Mutational analysis of a nanobody designed against RsfS

The target is the bacterial ribosomal silencing factor RsfS.

Target sequence: MRGERLAKKIALIANEKKAHDILVLDLRGLTSFTDYFVICSGMSDRQVEAIVNAISTELKERGCPPLGKEGEESGHWVLVDYGDVVAHVFHYEEREFYHLERLWVDAKRVEVEEISAIEKAS

Starting nanobody sequence, numbered sequentially rather than by an antibody scheme: DVQLVESGGGLVQAGGSLRLSCAASGFTFSDYTMYWGRQAPGKGREWVSGITEGGDGAAYASSVKGRFTISRDNAKNTLYLQMNNLKPEDTALYYCAKASSVLGGAPDYWGQGTQVTVSS

Predicted structure:
């Protein structure tokens, strides 16, 4: 599982764990280091940990272990590297502090219908 | 050894301008997102601006948007912050910082900072 399909799967796993402000960004043509970001927030250190563990465990069960993880010690900004997809799981205060998605204003948002329908209704 | 050395601070009147520089060494500067932060006396550190590795994407805190411009020169390993229409509220020690990974991430190195003081 790779590319946009992997990015959407990560977003759905995060959504099942009640992550907030879930975004999928298509970075192709904007950076050489990856193709997609999945960005989301947890409301506590424990929720951030739960989201990261769910992503890692469910994808590993499907034969997609991460290439690496970073920032697990603090639980404030955890990066999970899958190569062509990078997951960014923030504590909500760090999300508001760094505004990572603003750096990539030219990136196309990838629509994940199950998540987009909920956000439009709210 | 990662080193970030800020310069260009000083005393300036309100409405004035300053340009900060951050000289980077000890890592491949052109591979990393870079940030500016600041710390006013008695306050916590505040994120000011960030810029992508190629310089094509930039973001700003709402308090400085439209007045500050981040830029980089990858050939010179130098990060810049052009600060225009300065206000007394901008008085702070300004730091540059390096993302922890080429994929992004929280800052893992901060410079020692350069003082900016804006008089009314």
């Amino acid at each position: 599982m790779r590319g946009e399909r992997l990015a959407k799967k990560i977003a759905l796993i995060a959504n099942e764990k009640k992550a907030h402000d879930i975004l999928v960004l298509d970075l192709r043509g904007l950076t050489s280091f990856t193709d997609y970001f999945v960005i989301c927030s947890g409301m506590s250190d424990r929720q951030v940990e739960a989201i990261v563990n769910a992503i890692s465990t469910e994808l590993k069960e499907r034969g997609c272990p991460p290439l690496g993880k970073e920032g697990e010690e603090s639980g404030h900004w955890v990066l999970v590297d899958y190569g062509d997809v990078v997951a960014h799981v923030f504590h909500y205060e760090e999300r508001e502090f760094y505004h990572l998605e603003r750096l990539w204003v030219d990136a196309k948002r990838v629509e994940v219908e199950e998540i987009s329908a909920i956000e439009k209704a709210s | 050894d990662v080193q970030l050395v800020e310069s260009g601070g000083g005393l300036v009147q309100a409405g004035g301008s300053l340009r900060l520089s951050c000289a980077a060494s000890g890592f491949t500067f052109s591979d990393y997102t870079m940030y500016w932060g600041r710390q006013a006396p008695g306050k916590g550190r505040e994120w000011v601006s960030g810029i992508t590795e190629g310089g094509d994407g930039a973001a700003y805190a709402s308090s400085v948007k439209g007045r500050f411009t981040i830029s980089r020169d990858n050939a010179k390993n130098t990060l810049y912050l052009q600060m225009n229409n300065l206000k007394p509220e901008d008085t702070a020690l300004y730091y540059c910082a390096k993302a922890s990974s080429v994929l992004g991430g929280a800052p893992d190195y901060w410079g020692q900072g350069t003082q900016v003081t804006v008089s009314s």

All structures and binding effects described here are computed predictions, not experimental measurements.

Trial 1 applies A59->L/S100->K/G105->A to the starting binder, the first parent. In CDR2, A59 rests against target R102 and L103. In CDR3, S100 hydrogen-bonds to target E70, and G105 grazes target W77 and L79. This set is predicted to underperform the parent by a wide margin. No reliable binding geometry emerges, so the cause cannot be assigned, although each mutation adds bulk at the interface.

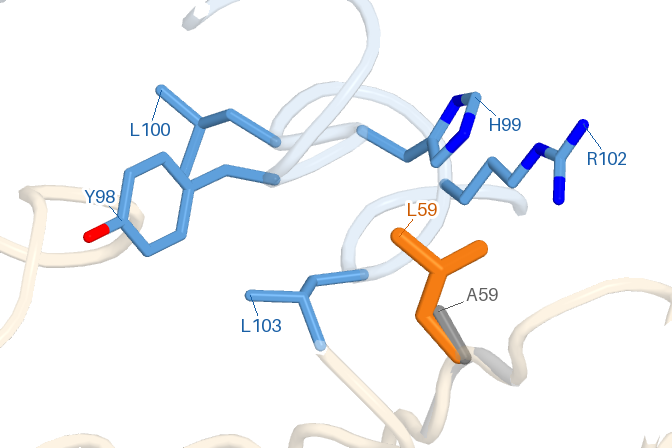
Binder A59->L, overlaid on the parent's pose, with the old side chain gray, the new one orange and target residues including R102 and L103 blue. Here and below, any dashes link polar atoms that lie close in one sampled model; the discussion ignores those that don't recur across predictions.

Trial 2 makes G54->R at a CDR2 position with no consistent target contact. Here the mutation raises predicted binding, and the variant becomes the parent. The arginine lies against target L30 and T31, so its length probably lets the binder reach a loop that glycine cannot.

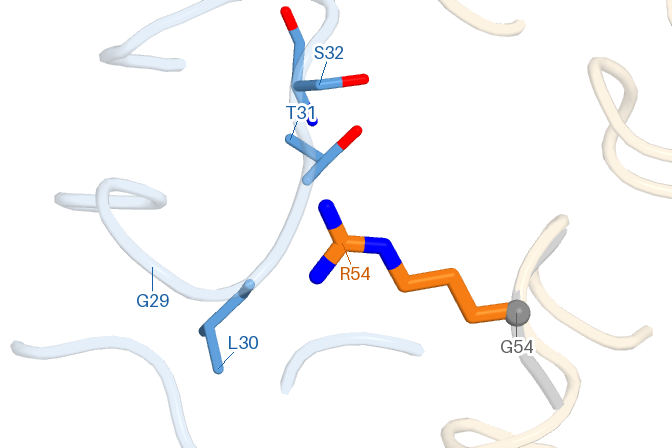
Binder G54->R beside target G29, L30, T31 and S32.

Trial 3 tests T52->Q/R54->K/S100->D. Binder T52 contacts target L103 and W104, R54 meets target L30 and T31, and S100 bonds to target E70. The variant is predicted to engage the target far less strongly than the parent does. It cannot be placed with confidence. An aspartate near target E70 could cause charge repulsion, but that mutation is not tested alone.

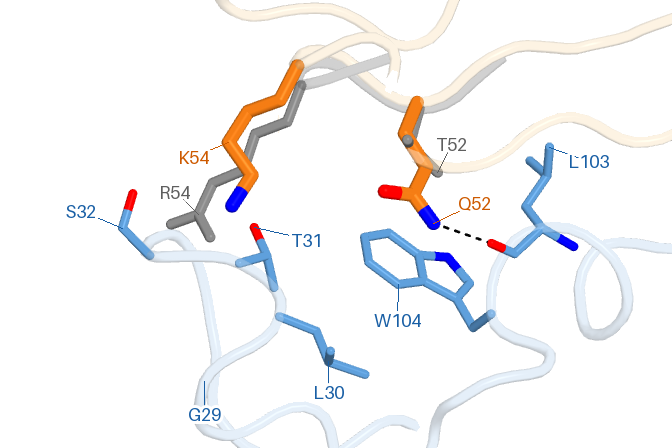
Binder T52->Q/R54->K with target L30, T31, L103 and W104.

Trial 4 combines T33->I/R54->E/A106->V. Binder T33, in CDR1, brushes target L103, R54 lies against target L30 and T31, and A106, in CDR3, contacts target W77. In the model, the combination seems to hurt binding severely. With no dependable pose, the charge reversal at position 54 cannot be separated from the two larger hydrophobic side chains.

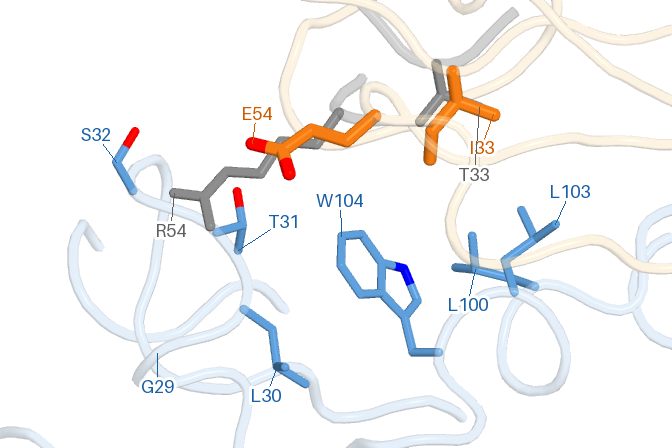
Binder T33->I/R54->E with target L30, T31, L100 and L103.

Trial 5 makes V102->R in CDR3, where the valine sits against target F33. The predicted interaction is essentially undisturbed by the mutation, and the parent is retained. Arginine keeps the same contact, suggesting that its aliphatic stem can stand in for valine beside the aromatic ring.

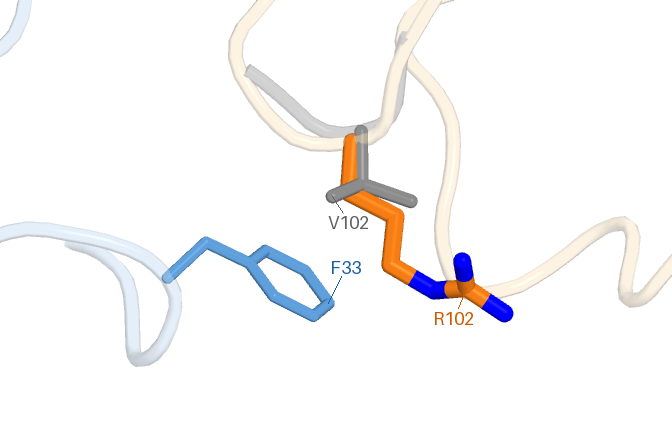
Binder V102->R beside target F33.

Trial 6 tests T33->I/V102->R/P107->M. Binder T33 only skims target L103, V102 contacts target F33, and P107, in CDR3, rests on target Y98. The set is computed to be affinity-enhancing, and all three mutations pass into the new parent. I33 now packs against target L103, binder R102 stays on target F33, and M107 adds a backbone hydrogen bond to the contact with target Y98. Binder Y35 and A106 also come to rest on that tyrosine. Because V102->R alone is neutral, the gain probably arises at the other two positions: isoleucine offers more nonpolar surface, and methionine supplies a flexible side chain and the backbone NH that proline lacks.

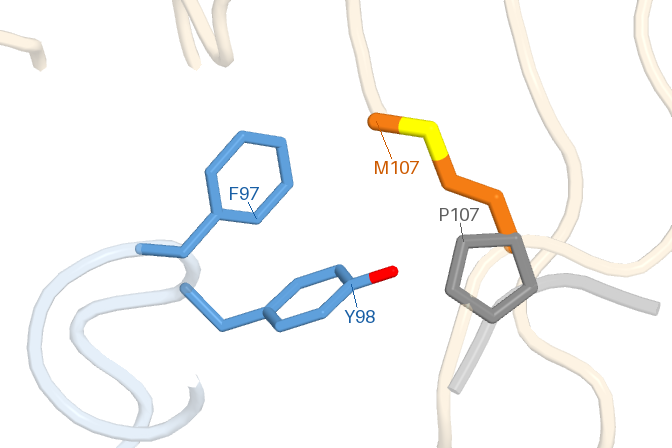
Binder P107->M beside target F97 and Y98.

Trial 7 applies E53->D/G57->N/R102->V. In CDR2, E53 hydrogen-bonds to target T31 and lies against target F33, while G57 grazes target L103. Binder R102 also contacts target F33. This set is predicted to underperform the parent. N57 gains a hydrogen bond to target D106 and V102 keeps its position's contact, but D53 only brushes target T31, F33 and W104. Binder L103 also loses a backbone hydrogen bond to target H88. Aspartate may be too short to replace glutamate here.

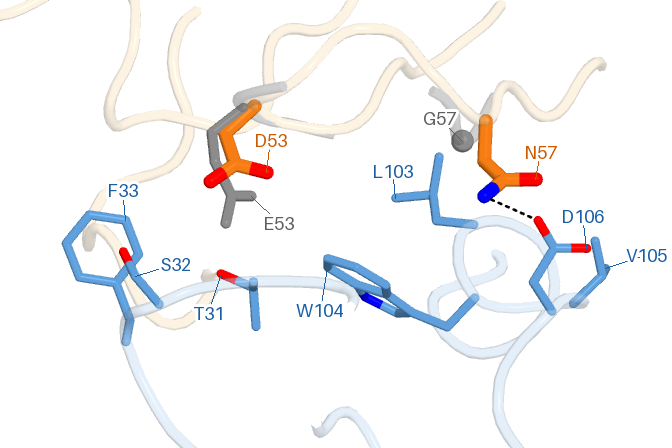
Binder E53->D/G57->N with target T31, F33, W104 and D106.

Trial 8 tests E53->N/G57->N/M107->P. Binder E53 engages target T31 and F33, G57 lightly touches target L103, and M107 both packs against and bonds to target Y98. Here the mutations sharply lower predicted binding. N53 and P107 still contact target F33 and Y98, respectively, but neither keeps its hydrogen bond, and N57 merely skims target L103 and D106. Binder Y35 also leaves target Y98, and R54 leaves target T31. Weakening two patches at once plausibly explains the size of the loss.

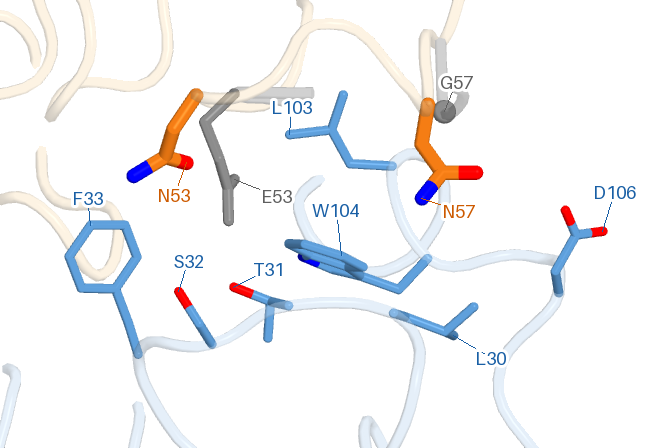
Binder E53->N/G57->N with target T31, F33, L103 and D106.

Trial 9 makes R54->Y. In the current parent, this arginine hydrogen-bonds to the backbone of target G29 and contacts target T31. The variant is expected to engage the target far less strongly than the parent does. Tyrosine only grazes target S32, and neighbouring E53 loses its bond to target T31. A rigid ring appears unable to follow this loop as a long, flexible hydrogen-bond donor can.

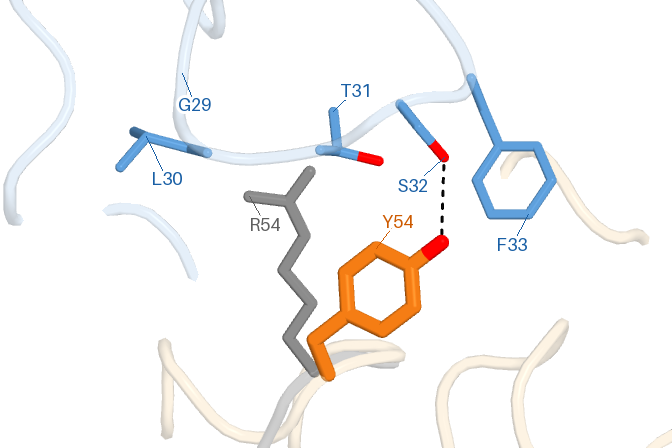
Binder R54->Y beside the target loop from G29 to F33.

Trial 10 makes G105->Y, replacing the CDR3 glycine that skims target W77 and L79. In the model, this mutation seems to hurt binding severely. The tyrosine packs against target F37, W77, H88 and L100, so the contacts alone do not explain the loss. The loop may need glycine's small size or backbone freedom.

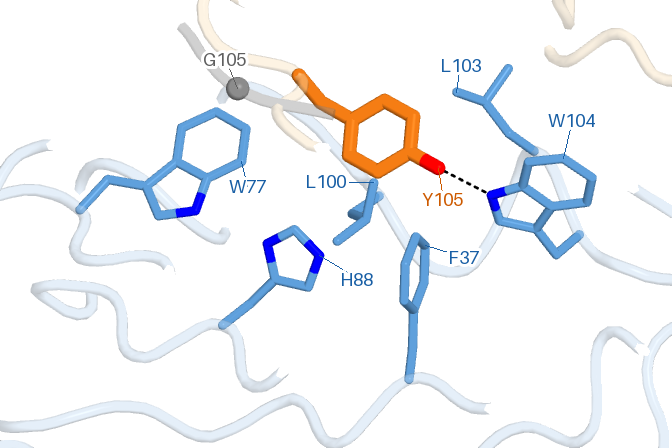
Binder G105->Y among target F37, W77, H88 and L100.

Trial 11 makes E53->L, replacing the glutamate that bonds to target T31 and rests on target F33. The predicted interaction is strongly undermined by the mutation. Leucine keeps the aromatic contact but cannot form the hydrogen bond. Binder D31, R54 and S100 also lose their interactions with target F33, T31 and E70, respectively. The carboxylate therefore probably helps to position the binder well beyond its own site.

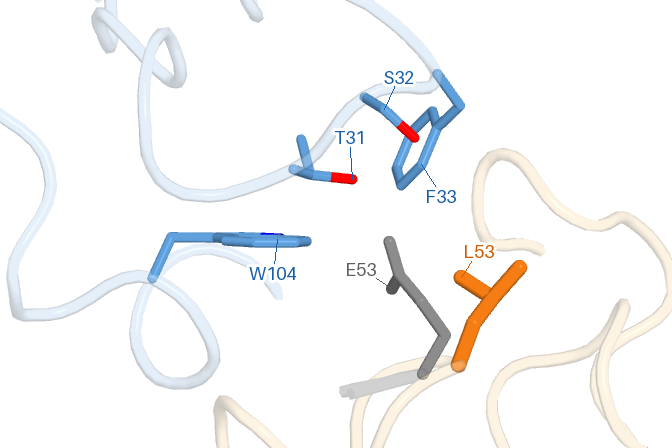
Binder E53->L with target T31, S32, F33 and W104.

Trial 12 combines G57->L/S101->N/G105->I. All three binder residues make only glancing contacts: G57 with target L103, S101 in CDR3 with target E70 and L79, and G105 with target W77 and L79. The set is computed to be strongly affinity-reducing. No credible pose is found. The result fits a poor tolerance for side chains at position 105, although the other mutations may contribute.

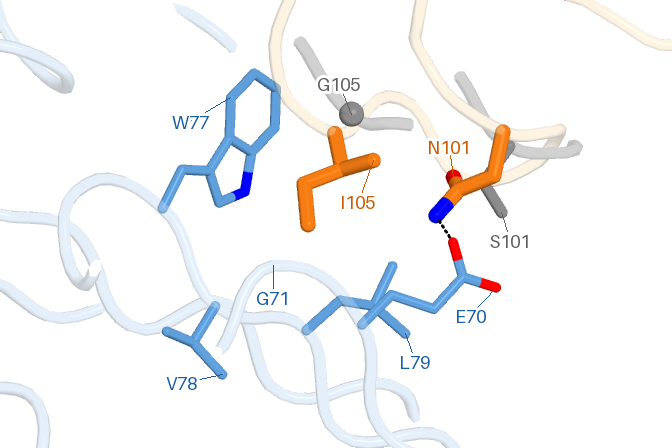
Binder S101->N/G105->I with target E70, W77 and L79.

Trial 13 makes L103->G in the binder's CDR3. This leucine lies against target F33, L79, D81 and V86, and its backbone hydrogen-bonds to target H88. The variant is predicted to underperform the parent. Glycine only brushes target F33, F37, H88 and L100. Binder D31 loses its contact with target F33, and the bonds from E53 to target T31 and from S100 to target E70 disappear. The leucine likely anchors CDR3 on a largely hydrophobic patch of the target's strands.

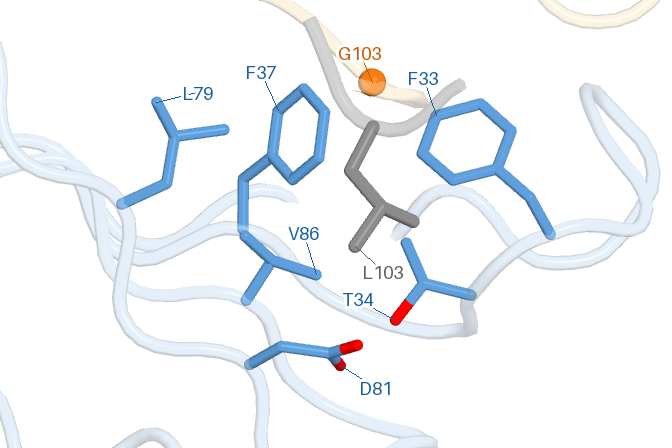
Binder L103->G among target F33, L79, D81 and V86.

Trial 14 tests E53->D/R54->E/M107->I. Binder E53 engages target T31 and F33, R54 meets target G29 and T31, and M107 holds target Y98. Here the mutations greatly lower predicted binding. The variant has no trustworthy pose to show why, although both CDR2 mutations also occur in earlier unfavorable sets and could loosen the hold on the loop around target T31.

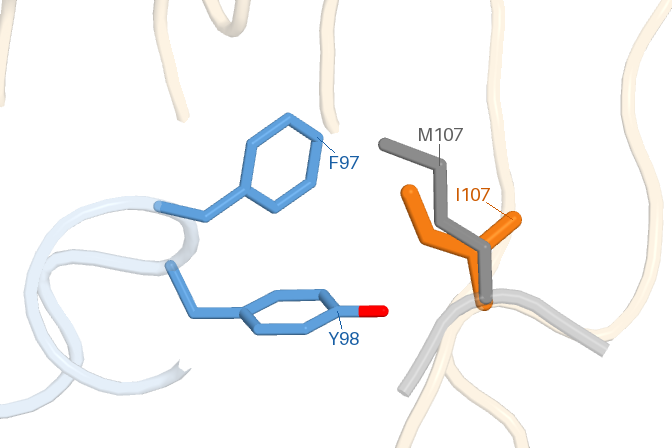
Binder M107->I beside target F97 and Y98.

Trial 15 makes G55->P at a CDR2 position with no persistent target contact. The variant is predicted to engage the target more strongly than the parent does, and it becomes the new parent. Proline makes no lasting contact either. Elsewhere, binder framework residue W47 gains a contact with target R102, while R54 loses its contact with target T31. These shifts do not clearly explain the gain, but proline may stiffen CDR2 in a suitable conformation.

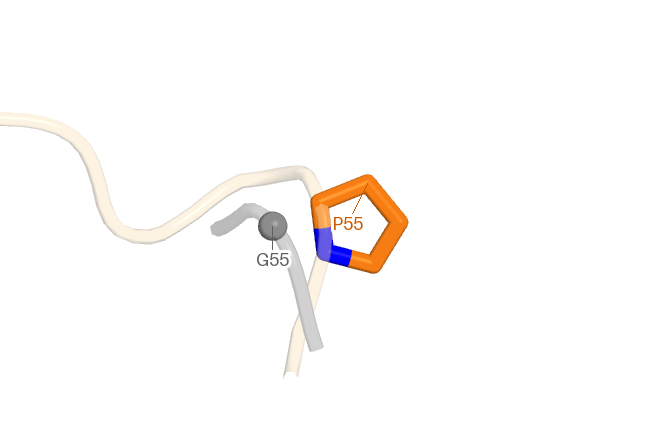
Binder G55->P, with no target residue near enough to be shown.

Trial 16 makes the reversion M107->P. The methionine now lies against target F97 and Y98 and keeps its backbone bond to the latter. In the model, this mutation seems to hurt binding. Proline retains only the packing against target Y98, and binder A106 loses its contact with that ring. This single change supports a contribution from M107 in trial 6, probably through both its reach and its free backbone NH.

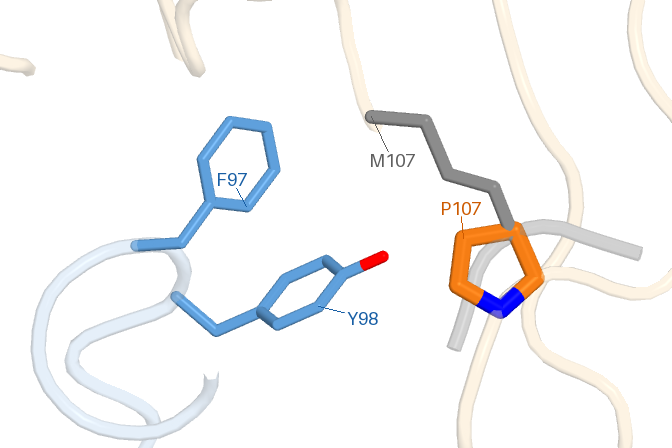
Binder M107->P beside target F97 and Y98.

Trial 17 makes G105->R, where the glycine lightly touches target W77 and L79. The predicted interaction is strongly undermined by the mutation, and no reliable pose results. Tyrosine and arginine each fare poorly alone, as do the sets containing alanine or isoleucine, which suggests a need for glycine's compactness or flexibility at this position.

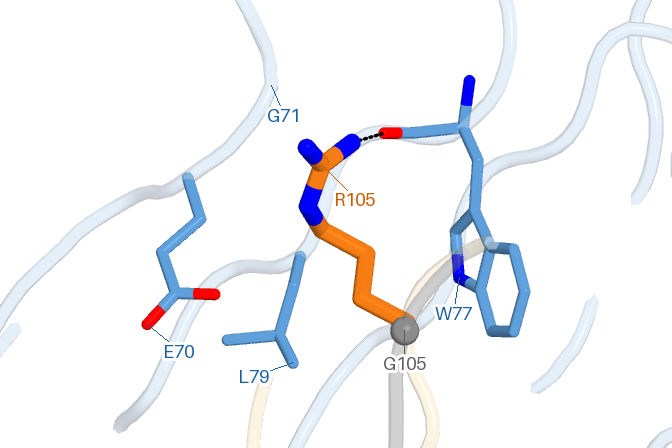
Binder G105->R with target E70, G71, W77 and L79.

The best design overall is the trial 15 variant, which carries T33->I/G54->R/G55->P/V102->R/P107->M. It is predicted to bind far better than the starting nanobody, and its interface is modelled with moderate confidence.

Final sequence: DVQLVESGGGLVQAGGSLRLSCAASGFTFSDYIMYWGRQAPGKGREWVSGITERPDGAAYASSVKGRFTISRDNAKNTLYLQMNNLKPEDTALYYCAKASSRLGGAMDYWGQGTQVTVSS

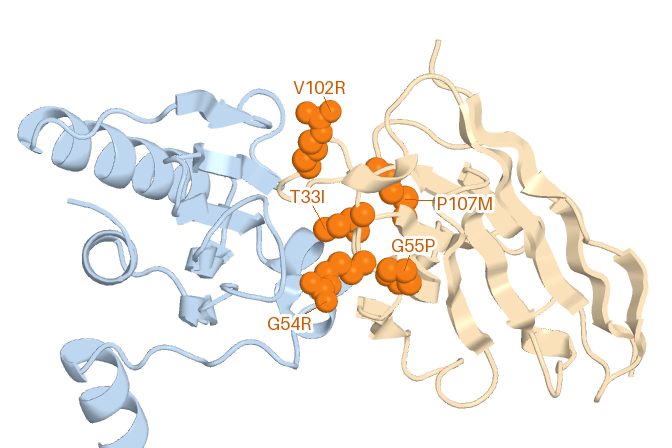
The final complex, with the target pale blue, the binder pale orange and side chains that differ from the start as orange spheres.

The predictions favor a binder that covers the target's aromatic and aliphatic residues and secures them with well-placed hydrogen bonds. At the loop containing target T31 and F33, they favor glutamate at binder position 53, which is long and polar enough to bond to the threonine. Binder D31 and either valine or arginine at position 102 also cover target F33. Leucine at binder position 103 links that ring to target D81, V86 and H88 in the strands. On the helix bearing target F97 and Y98, methionine is preferred at binder position 107, supported by Y35, W47 and A106, while binder I33, T52 and A59 surround target L103.

In CDR2, the predictions also favor arginine at position 54 and proline at 55, although neither is among the steady contacts of the final model. They disfavor replacing binder G105, removing the side chain of binder L103, or placing leucine at 53, tyrosine at 54 or proline at 107. Shorter polar residues at 53 and glutamate at 54 also look unfavorable, but that evidence comes only from combined mutations.